# Tuning an antibody Fv against a VOC domain protein

The target, a VOC domain-containing protein from Pseudomonadota: MKIDYIEFSSPELAATKDFFAQAFGWTFNDYGPEYQELADAGVSGGIASGPLAPPLVILKTDDLEAALEKIRAAGAEITKTIFDFPGGRRFEFREPGGTEMAVWSER

The starting Fv: VH: QVQLQQPGTELVNPGASLKMSCKTSGYDFDYHGMHWVKQTPGQGLEWIGAIAASDGGTSYSQKFKGKATLTTDTSSSTAYMQLSSLTSEDSAVYYCARSGRGIMAYWGQGTSVTVSS VL: QIVLTQSPSSLAVSVGEKVTLSCKSSQSLEFPRFGVGFLAWYQQKSGRSPKLLLHWYNTRASGVPDRFTGSGSGTDFTLTISSVKAEDLAVYYCQQHANSEFTFGGGTKLEIK

The heavy chain (HC) surrounds the target's Pro33–Glu34 loop and reaches Pro11–Ala14 and Ser49–Pro51. The light chain (LC) covers a largely aromatic surface that includes target Tyr5, Tyr31, Phe85, Pro86 and Trp104.

Binder residues are labelled HC or LC, unlabelled residues belong to the target, and numbering is sequential along each chain. Each round modifies the parent, the best design so far. All structures and binding outcomes here are computed predictions, not measurements.

## Round 1

Q: How does HC G33A change predicted affinity for the target?

A: It probably lowers it sharply. In CDR-H1, HC Ala33 keeps glycine's backbone hydrogen bond to Glu34 and adds packing against Pro33 and Glu34. However, hydrogen bonds from HC His35 to Glu34 and HC Ser54 to Ser49 disappear, suggesting that even a methyl group disturbs the fit.

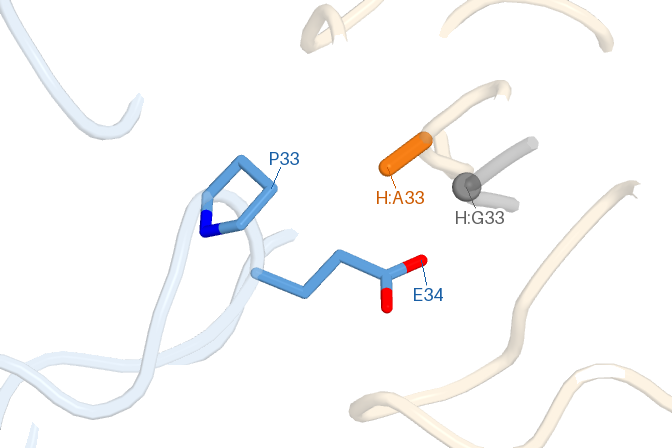
HC G33A beside target Pro33 and Glu34, with the old residue gray, the new one orange and the target blue. These views use one predicted model apiece and draw its polar contacts as dashes; the discussion ignores those that don't recur across predictions.

## Round 2

Q: Judge the HC D55T variant: does modelled binding drop?

A: Yes, steeply. In CDR-H2, HC Asp55 hydrogen-bonds to the backbone of Leu13 and Ala14 at the start of a helix, a setting that suits a carboxylate despite nearby Glu12. Threonine probably cannot fill that role, though the variant's pose is too uncertain to describe.

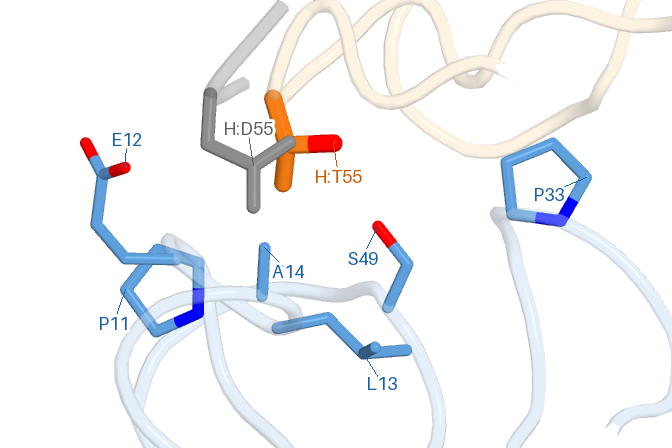
HC D55T near target Glu12, Leu13 and Ala14.

## Round 3

Q: Is predicted binding worse or better with LC P32K, R33H and N99T?

A: Better, and this becomes the parent. In CDR-L1, LC His33 exchanges arginine's salt bridge to Asp4 for a hydrogen bond, keeps the bond to Ser44, and rests against both residues and Tyr5. LC Lys32 gives up proline's contact with target Tyr31, while LC Thr99 in CDR-L3 stays peripheral. The compact histidine ring may fit more snugly, but no substitution can be credited alone.

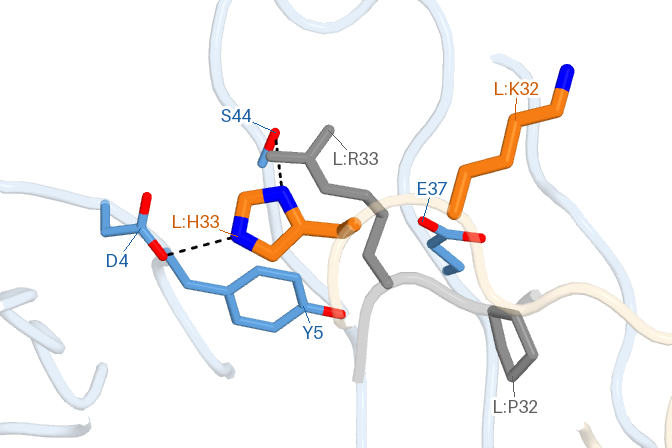
LC R33H and P32K near target Asp4, Tyr5 and Ser44, with the old binder overlaid on the new pose.

## Round 4

Q: How does HC A52Y with G102D rate as a modification?

A: Very harmful to predicted binding. HC Tyr52 in CDR-H2 reaches Glu34 as well as Pro33, but HC Ser54 lets go of Pro11. In CDR-H3, HC Asp102 loses glycine's backbone bond to Glu34 and finds no steady partner. The bulky ring, the acid near Glu34, or both could be responsible.

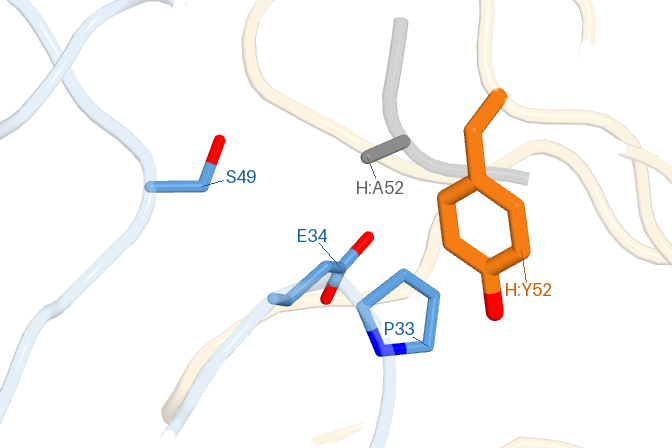
HC A52Y beside target Pro33, Glu34 and Ser49.

## Round 5

Q: Is the HC G102L variant expected to bind more tightly than the parent?

A: Yes, and it is carried forward. HC Leu102 lies against target Tyr31 and Tyr35, where glycine offers no side chain. This hydrophobic packing apparently outweighs the loss of backbone bonds to Glu34 from HC positions 101 and 102.

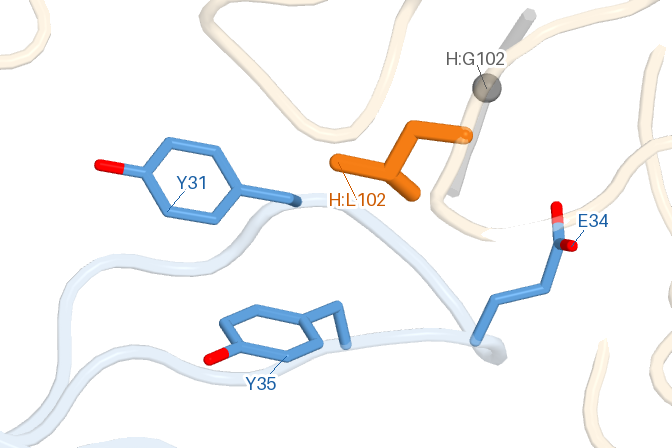
HC G102L beside target Tyr31, Glu34 and Tyr35.

## Round 6

Q: How do HC A52V and A105D change computed affinity?

A: They probably raise it, giving a new parent. HC Val52 extends alanine's Pro33 contact to Glu34, and HC Tyr31 gains Pro11 and Ser49. HC Arg101 recovers its backbone bond to Glu34, while HC His35 loses its bond there. Valine may fill spare room, although HC Asp105 in CDR-H3, without steady target contact, could contribute indirectly.

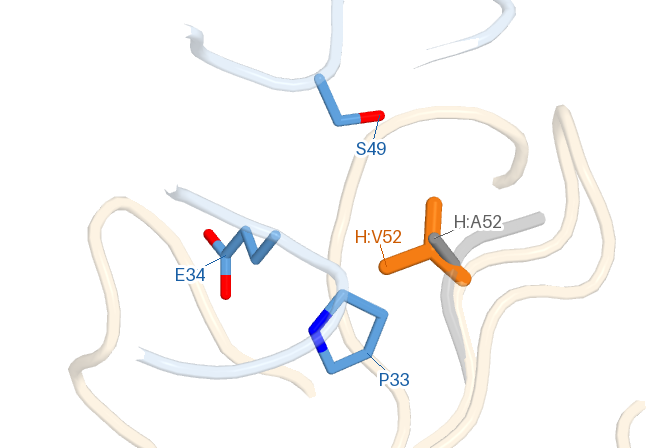
HC A52V beside target Pro33, Glu34 and Ser49.

## Round 7

Q: Judge HC Y31S with LC F31L: does predicted binding drop?

A: Yes, by a wide margin. In CDR-H1, HC Tyr31 spans Pro11 and Ser49–Pro51, and serine holds none of that surface. In CDR-L1, LC Leu31 touches target Tyr31 in place of Glu37. Losing the heavy-chain ring is a plausible cause, but the two effects cannot be separated.

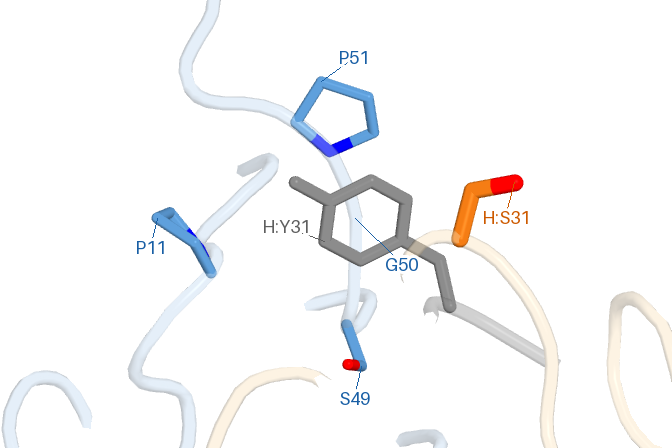
HC Y31S near target Pro11, Ser49, Gly50 and Pro51.

## Round 8

Q: Is modelled binding worse or better with LC F38L?

A: Neither; it is about unchanged, so the parent stays. Leucine and phenylalanine both meet target Tyr31 from this CDR-L1 position, suggesting that a nonaromatic hydrophobic side chain suffices.

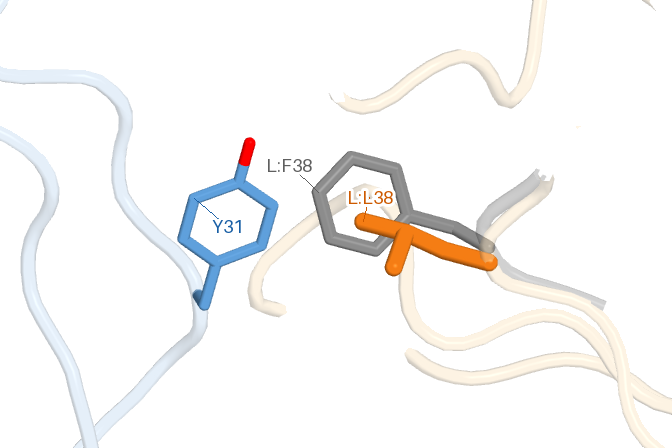
LC F38L beside target Tyr31.

## Round 9

Q: How does HC S99I rate for predicted binding?

A: Harmful, most likely. HC Ser99 in CDR-H3 hydrogen-bonds to Glu34, whereas isoleucine has no hydroxyl and only grazes it. HC Arg101 and HC Leu102 also lose contacts with Glu34, so the branched side chain may unsettle the loop.

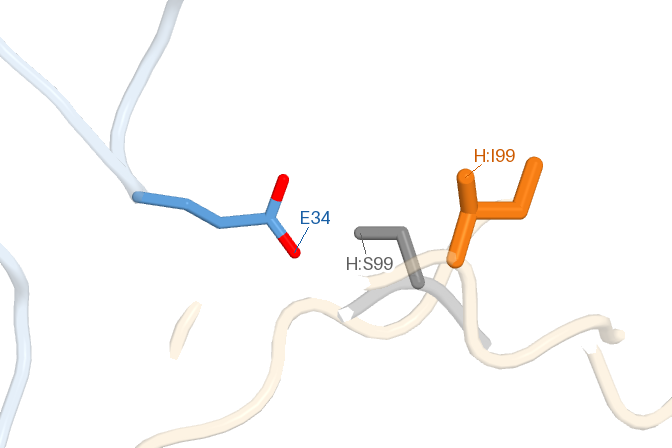
HC S99I beside target Glu34.

## Round 10

Q: Is the HC G100R variant predicted to bind more tightly than the parent?

A: No, about as tightly, and it is not kept. Glycine at this CDR-H3 position only brushes Glu34. Arginine comes near the similarly charged Lys80, apparently at little cost.

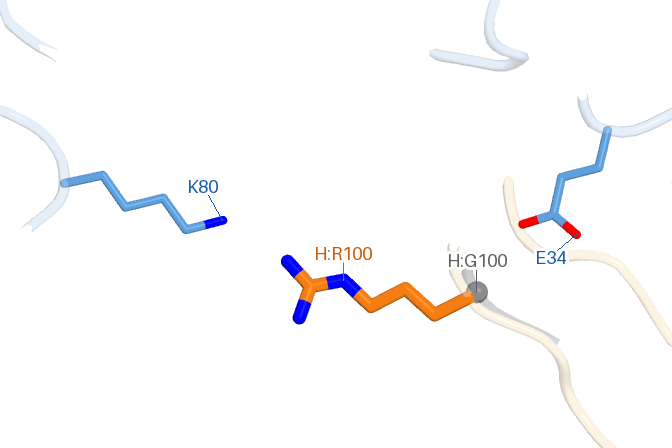
HC G100R with target Glu34 and Lys80.

## Round 11

Q: How does HC R101N change expected affinity?

A: It probably leaves it about unchanged, and the parent stands. Asparagine keeps this CDR-H3 residue's backbone bond to Glu34, shedding both a salt bridge with Glu7 and a close approach to positive Arg90. The lost attraction and repulsion may cancel.

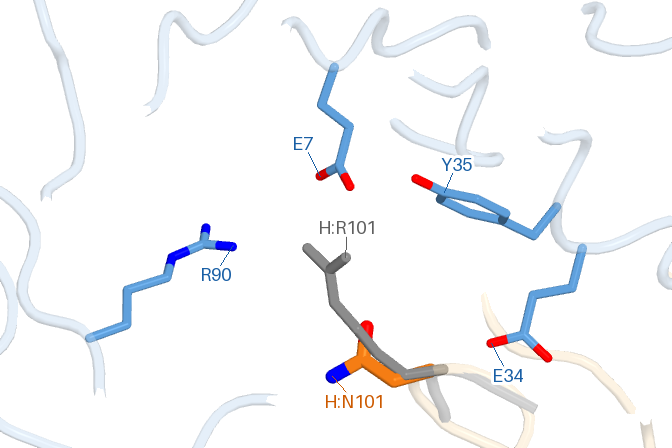
HC R101N among target Glu7, Glu34, Tyr35 and Arg90.

## Round 12

Q: Judge HC G57P with S59D: does computed binding drop?

A: Yes, it drops. Both CDR-H2 positions scarcely reach the target in the parent. HC Pro57 now leans on Pro33, while HC Asp59 sits near Asp30. Repulsion between the acids or proline's restriction of the backbone could explain the decline.

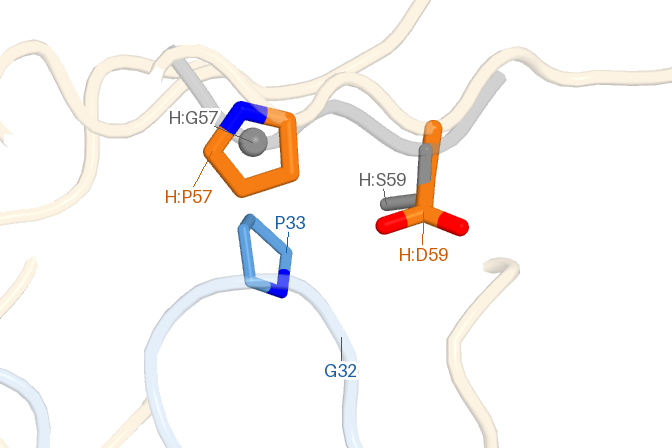
HC S59D and G57P near target Gly32 and Pro33.

## Round 13

Q: Is predicted binding worse or better with HC V52E, HC S59L and LC F38M?

A: Much worse. HC Glu52 gains a hydrogen bond to Ser49 but abandons valine's packing and brings negative charge beside Glu34. HC Leu59 meets Pro33, and LC Met38 still touches target Tyr31. The glutamate is the likeliest cause, though it is not tested alone.

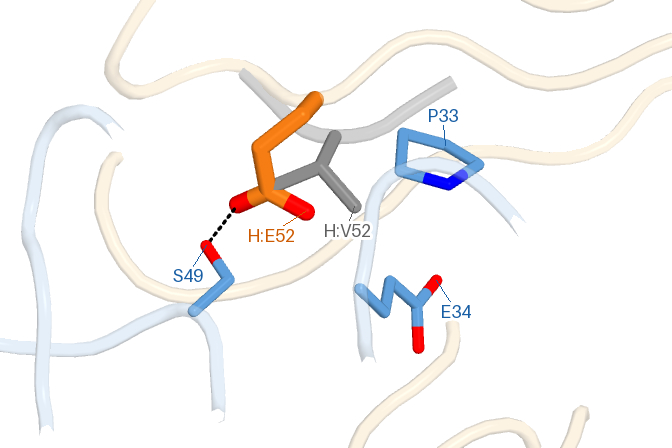
HC V52E beside target Pro33, Glu34 and Ser49.

## Round 14

Q: How does LC S100D rate for modelled binding?

A: Neutral, most likely, and it is not adopted. This CDR-L3 residue bonds to Asp30 backbone to backbone with either side chain. Aspartate's added packing may offset its repulsion from Asp30.

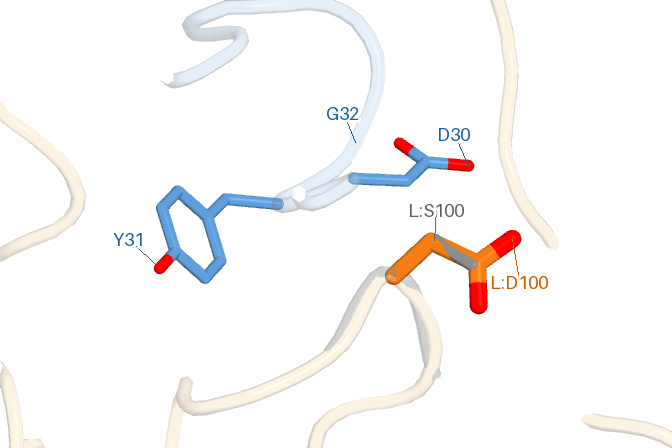
LC S100D near target Asp30, Tyr31 and Gly32.

## Round 15

Q: Is the HC Y31F variant expected to bind more tightly than the parent?

A: No, about as tightly, so tyrosine stays. Phenylalanine covers the same Pro11 and Ser49–Pro51 patch, implying that the ring does the work and the hydroxyl adds little.

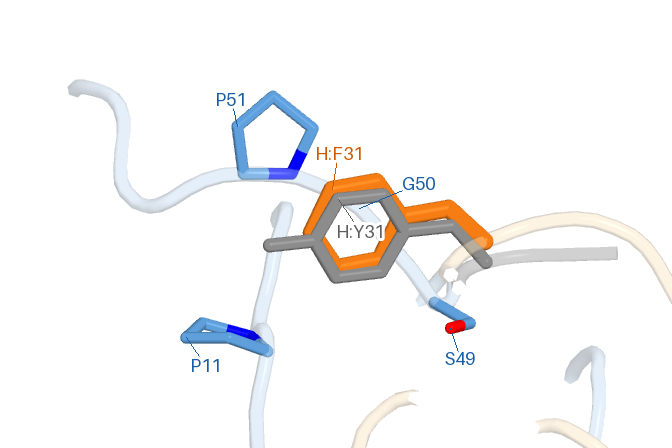
HC Y31F near target Pro11, Ser49, Gly50 and Pro51.

## Round 16

Q: How do LC H33S and F34M change predicted affinity?

A: They probably lower it greatly. LC Ser33 bonds to Glu37 but leaves Asp4, Tyr5 and Ser44. LC Met34 retains Tyr5 and Trp104 while losing Phe85 and Pro86. One or both CDR-L1 rings seem necessary to fill this surface.

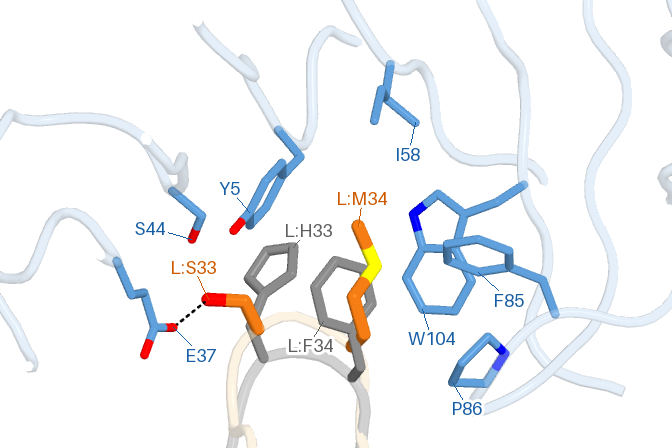
LC F34M and H33S among target Tyr5, Glu37, Ser44, Phe85, Pro86 and Trp104.

## Round 17

Q: Judge LC F31R with T99V: does modelled binding drop?

A: Yes, heavily. LC Arg31 loses phenylalanine's packing against Glu37, forms no salt bridge in return, and merely skims target Tyr31. LC Val99 remains marginal, like threonine. Farther away, HC Ser54 loses its bond to Ser49. The missing ring may matter most, but neither substitution is isolated.

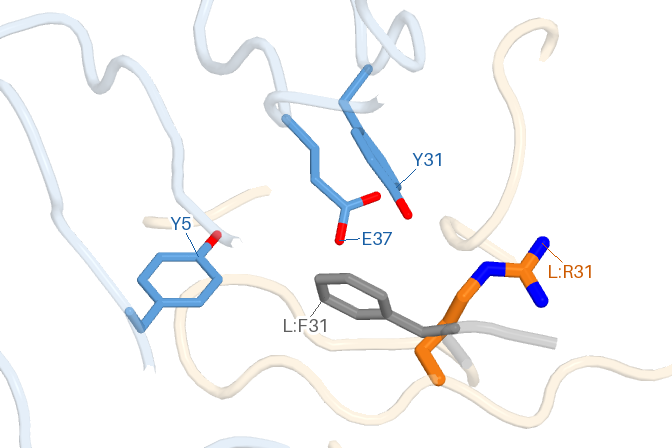
LC F31R near target Tyr5, Tyr31 and Glu37.

## What this target wants

The best design comes from round 6 and is predicted to bind far better than the start, with a confidently modelled interface. It carries HC A52V, G102L and A105D with LC P32K, R33H and N99T.

Its sequence: VH: QVQLQQPGTELVNPGASLKMSCKTSGYDFDYHGMHWVKQTPGQGLEWIGAIVASDGGTSYSQKFKGKATLTTDTSSSTAYMQLSSLTSEDSAVYYCARSGRLIMDYWGQGTSVTVSS VL: QIVLTQSPSSLAVSVGEKVTLSCKSSQSLEFKHFGVGFLAWYQQKSGRSPKLLLHWYNTRASGVPDRFTGSGSGTDFTLTISSVKAEDLAVYYCQQHATSEFTFGGGTKLEIK

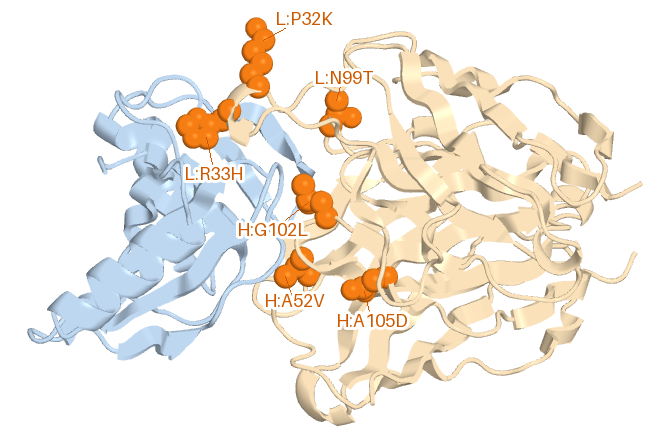
The final complex, with the target pale blue, the binder pale orange and the changed side chains as orange spheres.

Around target Glu34, the predictions favor small hydrogen-bonding residues, HC Gly33 and HC Ser99, flanked by hydrophobic ones. HC Leu102, against target Tyr31 and Tyr35, is the only gain traced to a single substitution; HC Val52 is supported as part of a pair. At the Leu13–Ala14 backbone, HC Asp55 is strongly preferred to threonine.

Elsewhere they favor rings: tyrosine or phenylalanine at HC 31 and, judging from combined substitutions, LC Phe31, LC His33 and LC Phe34. LC 38 accepts leucine, and HC 100, HC 101 and LC 100 each tolerate a change of charge.

The predictions argue against enlarging HC 33 or HC 99 and against stripping out those rings. More tentatively, they disfavor a bulky ring at HC 52 and acids at HC 52, 59 or 102, near target Asp30 and Glu34.